# Minibinder variants against nucleoid-associated protein C0440_02105

The target is the nucleoid-associated protein C0440_02105 from Pseudomonadota, possibly a single domain of it. Its site is a mostly helical surface where acidic side chains surround a patch of leucine and isoleucine.

Target sequence: MKQLTQMLQQAQKMQQKMEEAQQKLESVSVEGKSGGGLVTVQMTAKGFVQKITVDPSLITPEDKEILEDLLVTALNDAKEKADAATSEEMSKASSGMNMPSGFKLPF

Starting binder, 76 residues: PAALLIAAGEGLARSHPSVRPKAEELIEAIRRNRSPEALKEHRVRLRAIIREGAENARREYERRLRRASGGSPPHQ

This is the structural model for those sequences.
Amino acid sequence: MKQLTQMLQQAQKMQQKMEEAQQKLESVSVEGKSGGGLVTVQMTAKGFVQKITVDPSLITPEDKEILEDLLVTALNDAKEKADAATSEEMSKASSGMNMPSGFKLPF
Amino acid sequence: PAALLIAAGEGLARSHPSVRPKAEELIEAIRRNRSPEALKEHRVRLRAIIREGAENARREYERRLRRASGGSPPHQ
């Protein structure tokens, strides 16, 4: 009886935490970088690119291909961080299943 | 100029351990010779190192995705 009820409550709490985590991911941002910060990319955890900044010194014909390579690197760095941020939020949601401090319920 | 290429090389060395020795060698080479002719060669080398670091990072990322998507081998 108690074990079944506790399992059902845990499942419902997990579903709620997962929904909250999905909603929160819309507001989580990460920053991808390349070239020590010569190129930066701001990206949401869901992968929407918000902003790219490029150091003005890269704006020359001689450095066009370096700029292109650094853009690829910064975008992929941002994607990896966005995936990590998503995993962290989902991990927080699942850790809500742990032994809460109220484990010793009065009943 | 040379300061830009050094800054990019230093960023690579910090962020891409797989190419750190190559990035450090290039930084030293740029410091030894900053002539316009040498800078053309340094740019070629830098682009190659950037692409290698990016490819290595992409492979590592793909490995992590495969682990995350199943952990076990896919069904045969």
């Amino acid at each position: 009886m108690k074990q079944l009820t506790q399992m059902l409550q845990q499942a419902q709490k997990m579903q709620q935490k997962m929904e909250e985590a999905q909603q929160k991911l819309e507001s989580v941002s990460v920053e991808g970088k390349s070239g020590g910060g010569l190129v930066t990319v701001q990206m949401t955890a869901k992968g929407f690119v918000q902003k790219i900044t490029v150091d003005p010194s890269l704006i020359t014909p001689e450095d066009k291909e370096i700029l292109e390579d650094l853009l690829v690197t910064a975008l992929n760095d941002a994607k990896e961080k966005a995936d990590a941020a998503t995993s962290e939020e989902m991990s927080k949601a699942s850790s809500g299943m742990n032994m809460p401090s109220g484990f010793k319920l009065p009943f | 100029p040379a300061a830009l290429l050094i800054a990019a090389g230093e960023g690579l060395a910090r962020s891409h351990p797989s190419v750190r020795p190559k990035a450090e060698e290039l930084i030293e080479a740029i410091r030894r010779n900053r002539s316009p002719e040498a800078l053309k060669e340094h740019r070629v080398r830098l682009r190659a190192i950037i692409r290698e670091g990016a490819e290595n990072a992409r492979r590592e990322y793909e490995r992590r995705l495969r682990r995350a998507s199943g952990g076990s081998p896919p069904h045969q």

Binder helix 3 runs along the target from E62 to D83, while helix 1 meets it near S57 and L58. All structures and outcomes here are predictions, with no measured affinities to back them. Each step is compared with the baseline, the best design up to that point, and substitutions are always in the binder.

## 1. G9A and R14E

Both substitutions are in helix 1, where G9 has no steady target contact and R14 only grazes target G36. Predicted binding is stronger, and the pair enters the baseline. Neither A9 nor E14 holds a contact, so the interface does not explain the gain. Alanine may steady the helix better than glycine, but neither change is tested alone.

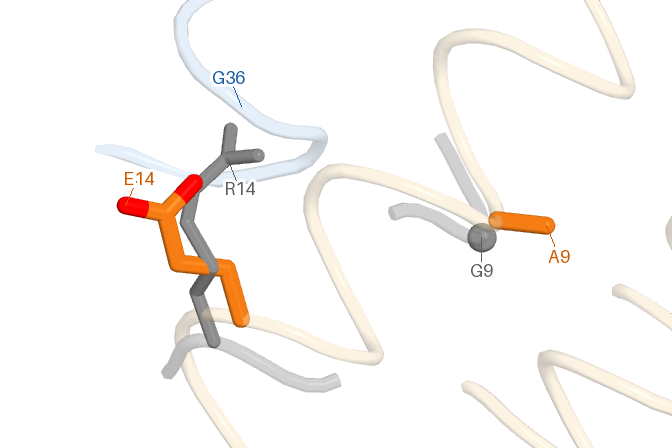
G9A and R14E with target G36, showing old side chains in gray, new ones in orange and the target in blue. Only one of the repeated predictions is pictured each time, with dashes for its possible hydrogen bonds; the description keeps to bonds found in a majority of the models.

## 2. A8M and R51L

A8 in helix 1 lightly touches target G35 and L38, and R51 in helix 3 forms a salt bridge with target D69. Predicted affinity is far lower, so the baseline stays. The variant has no reliable placement on the target. Leucine cannot pair with a carboxylate, which may account for part of the loss, and the bulkier methionine may add to it.

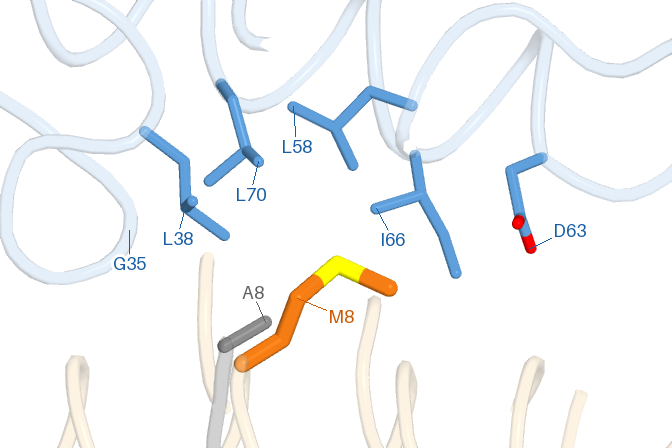
A8M with target G35, L38, L58, D63, I66 and L70.

## 3. R67A and G71L

R67 lies late in helix 3 and G71 in the loop beyond, both without lasting target contacts. Predicted binding is essentially unchanged, and the pair is not kept. A67 and L71 do not engage the target either, probably because this end of the binder lies outside the interface.

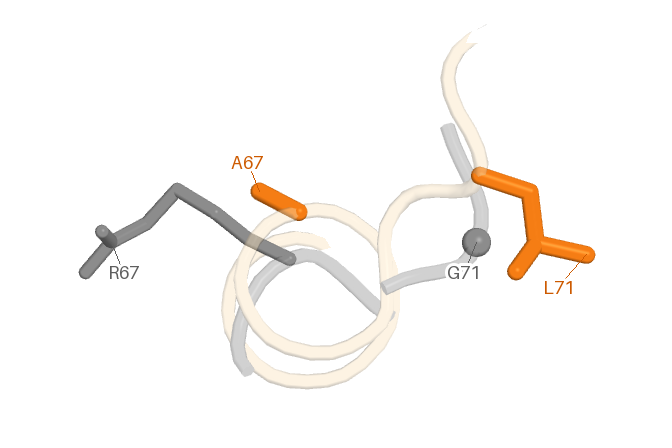
R67A and G71L, with no target residue near enough to draw.

## 4. R64Y

R64 in helix 3 makes a salt bridge with target E80. The tyrosine variant comes out behind in the prediction and is dropped. Y64 finds no steady partner, suggesting that the charge pair is useful even at the edge of the site.

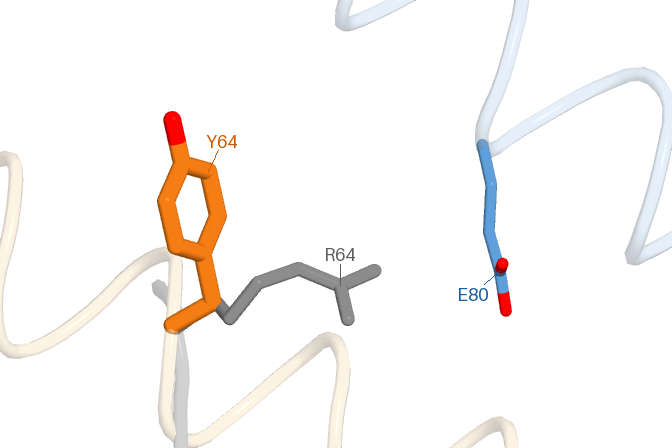
R64Y beside target E80.

## 5. L4Y and R47E

In the baseline, L4 of helix 1 nestles against target L38, S57, L58 and D63. R47 of helix 3 rests on target E65 and I66 and pairs with the charges of E65 and D69. The substitutions are predicted to impair binding severely and are discarded. No dependable complex emerges. Glutamate would likely be repelled by the two acids, and tyrosine may be too large for the leucine's space.

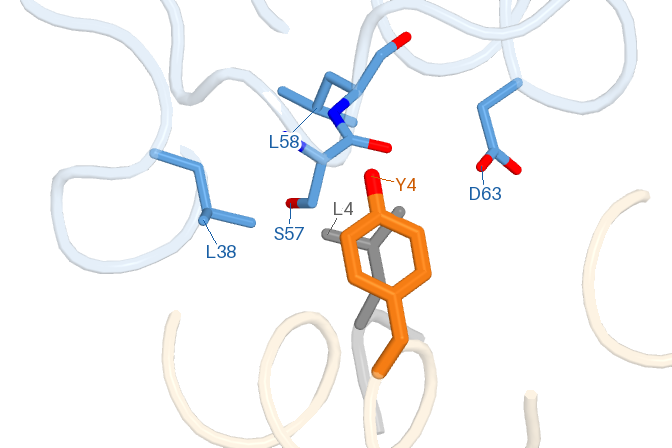
L4Y laid onto the earlier design's pose, with target L38, S57, L58 and D63.

## 6. R43D and Y61R

At one end of the helix 3 interface, R43 lies against target E62 and I66 and forms a salt bridge with D63. At the other, Y61 rests on target E80 and hydrogen-bonds to D83. Predicted binding is much weaker, and the baseline holds. The binder sits differently, with D43 out of steady contact and R61 against target V72. Reversing a charge beside the target's acids may help drive this shift.

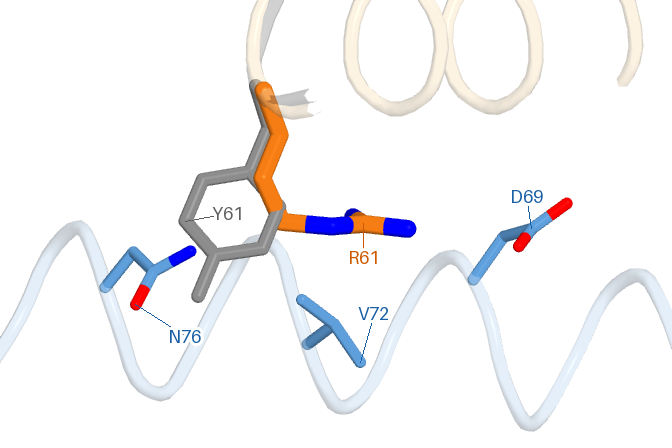
Y61R with target D69, V72 and N76, the old binder laid onto the new pose.

## 7. A8M

This step changes only A8, the small residue that brushes target G35 and L38. Predicted affinity is lower, so alanine stays. M8 reaches target L38, L58 and I66, but binder L4 loses its contact with L38. The long side chain may gain its packing at a neighbor's expense. The loss is milder than in step 2, which implies that R51L adds harm there.

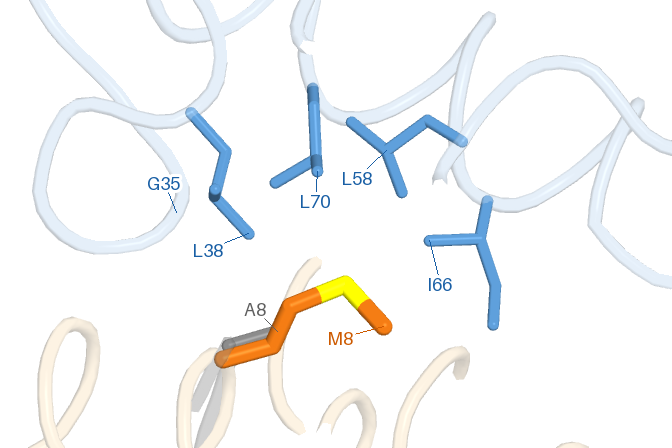
A8M among target G35, L38, L58, I66 and L70.

## 8. L4E and Y61H

L4 sits against target L38, S57, L58 and D63, while Y61 meets target E80 and D83. This variant falls far behind in the prediction and is set aside. With no well-defined complex, the cause is uncertain. Glutamate would put a negative charge beside two leucines and an aspartate, and the shorter histidine may not reach the tyrosine's hydrogen-bond partner.

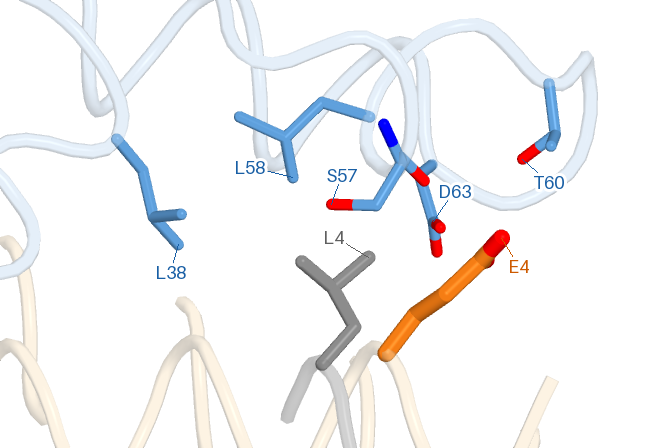
L4E with target L38, S57, L58, T60 and D63.

## 9. A8V and R43L

A8 skims target G35 and L38, and R43 combines packing against target E62 and I66 with a salt bridge to D63. Binding is predicted to be far weaker, leaving the baseline as it is. The binder cannot be placed with confidence. Loss of the salt bridge is a plausible cause, consistent with step 6, although the effect of valine cannot be separated out.

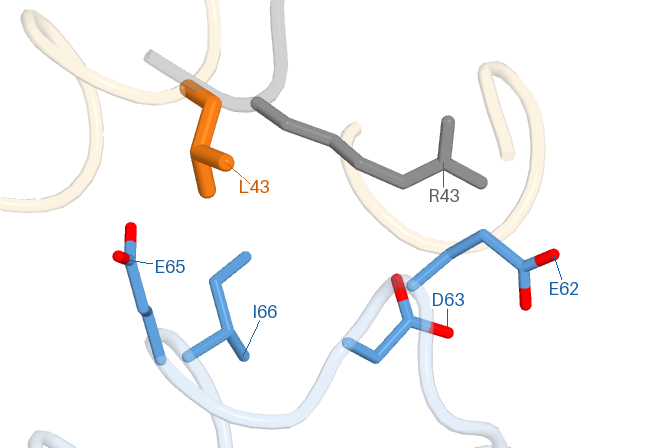
R43L with target E62, D63, E65 and I66.

## 10. H16Q and Y61R

H16, in a binder loop, has a glancing contact with target T73, and Y61 engages target E80 and D83. The pair is predicted to impair binding and is not adopted. Q16 keeps the faint contact, while R61 only brushes target N76 and E80. The likelier cost is the tyrosine's packing and hydrogen bond, which a positive charge does not appear to replace even among acids.

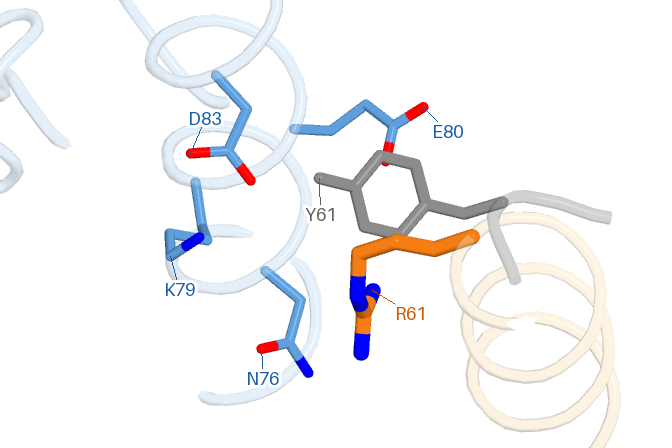
Y61R with target N76, K79, E80 and D83.

## 11. R47H and R51Y

These arginines sit a turn apart on helix 3. Both form salt bridges with target D69, and R47 also engages target E65 and I66. Predicted affinity is much lower, and both arginines remain. No convincing bound arrangement is found. Histidine is mostly neutral and tyrosine is uncharged, so the acidic center of the site probably loses its partners.

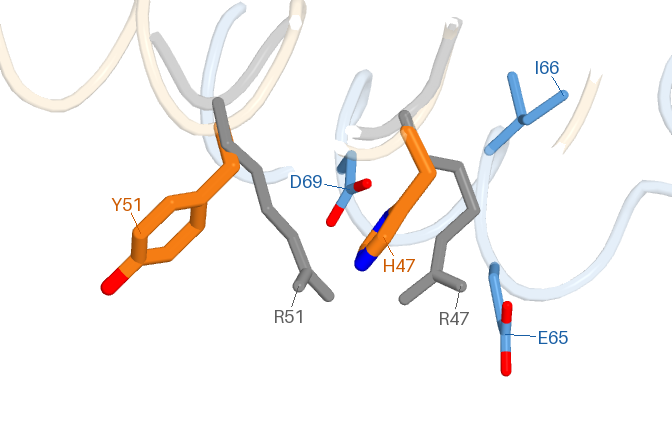
R47H and R51Y with target E65, I66 and D69.

## 12. R47M and R51I

The same two arginines, which between them pair with target E65 and D69, are now exchanged for aliphatic side chains. The variant comes out far behind in the prediction and is rejected. Its position on the target is unresolved. Together with step 11, this suggests that neither rings nor hydrophobic chains can stand in for the pair of charges.

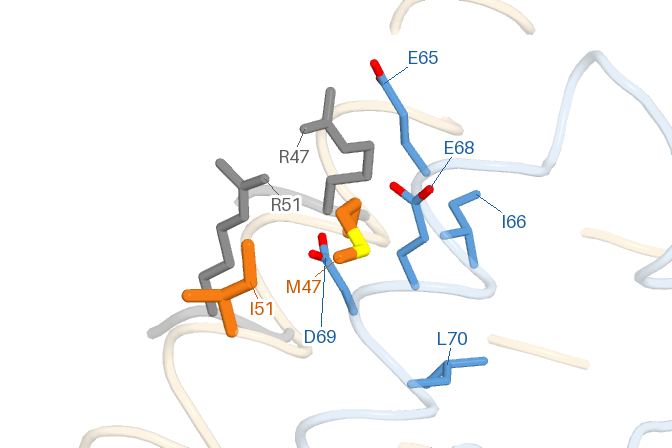
R47M and R51I laid onto the earlier design's pose, with target E65, I66, E68, D69 and L70.

## 13. I50V and Y61K

I50 in the middle of helix 3 presses against target D69 and L70, and Y61 contacts target E80 and D83. Predicted binding weakens sharply, so neither substitution is kept. There is no trustworthy complex to inspect. Valine is one carbon smaller and may leave a gap, while lysine lacks the tyrosine's ring and hydroxyl. Either or both could matter.

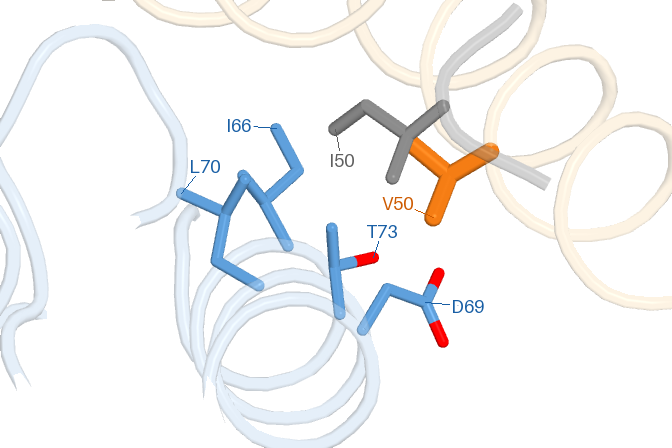
I50V with target I66, D69, L70 and T73.

## 14. L46Q

L46 in helix 3 makes a hydrophobic contact with target I66. This single substitution is predicted to impair binding greatly, and leucine stays. The variant has no clear docking position. A polar amide probably suits the isoleucine surface poorly, and it might also disturb packing between the binder's own helices.

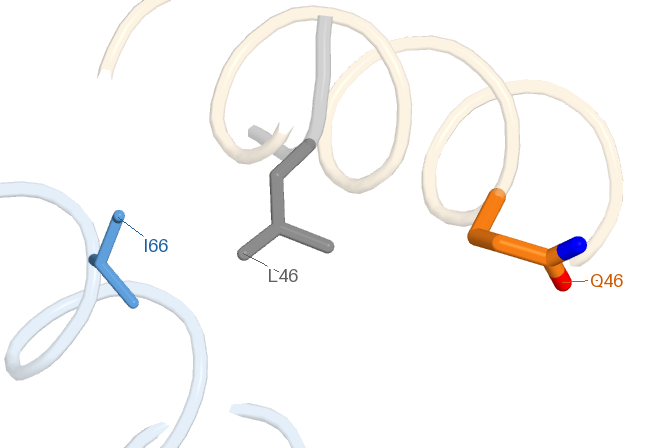
L46Q laid onto the earlier design's pose, beside target I66.

## 15. A7R

A7 in helix 1 makes only marginal contact with target G35. With arginine here, predicted affinity is higher, and A7R joins the baseline. R7 forms a salt bridge with D55 in a target loop. The gain likely comes from reaching an acid that is too distant for alanine.

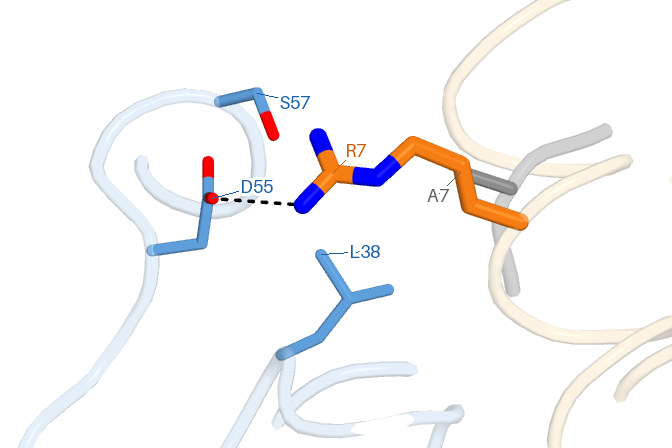
A7R with target L38, D55 and S57.

## 16. A8I and A54R

A8 lies at the fringe of target G35 and L38, and A54 in helix 3 just reaches target T73. The pair comes out ahead in the prediction and is carried forward. I8 packs against target L38 and L70. R54 forms a salt bridge with target D69, hydrogen-bonds to its backbone, and lies across V72 and T73.

These gains apparently outweigh two losses, the contact of binder L4 with target L38 and the salt bridge of binder R7 with target D55. Isoleucine may fit position 8 better than methionine, but R54 could also be responsible for the whole improvement.

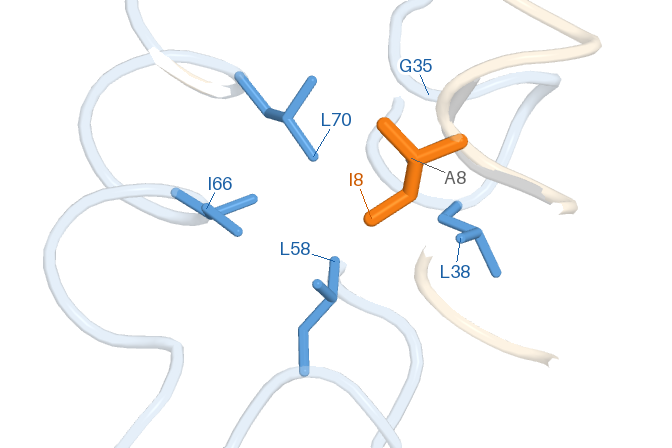
A8I with target G35, L38, L58, I66 and L70.

## The final design and what the target favors

The best design is that of step 16, carrying A7R, A8I, G9A, R14E and A54R. Its predicted binding is far stronger than that of the start, and its interface is modelled with confidence.

Final sequence: PAALLIRIAEGLAESHPSVRPKAEELIEAIRRNRSPEALKEHRVRLRAIIREGRENARREYERRLRRASGGSPPHQ

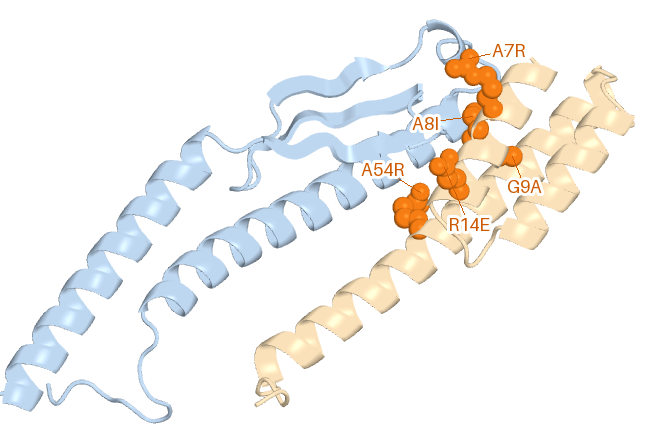
The final complex, with the target in pale blue, the binder in pale orange and side chains that differ from the start as orange spheres.

The predictions favor a row of arginines on binder helix 3 facing the target's acids: R43 for D63, R47, R51 and R54 around D69, and R64 for E80. Most of these also pack against the target with their long side chains. Binder position 61 does best with tyrosine, which lies against target E80 and hydrogen-bonds to D83.

The nonpolar patch favors aliphatic partners, with binder L4 at target L58, I8 at L38 and L70, and I50 at L70. Binder L46 is also worth keeping, although it is not among the final design's main contacts. Arginine is favored at position 7, where it ends up against target L38.

The predictions argue against acids at binder positions 4, 43 and 47 and against stripping charge from the central arginines, though that evidence comes from paired substitutions. Single substitutions warn directly against glutamine at 46, tyrosine at 64 and methionine at 8.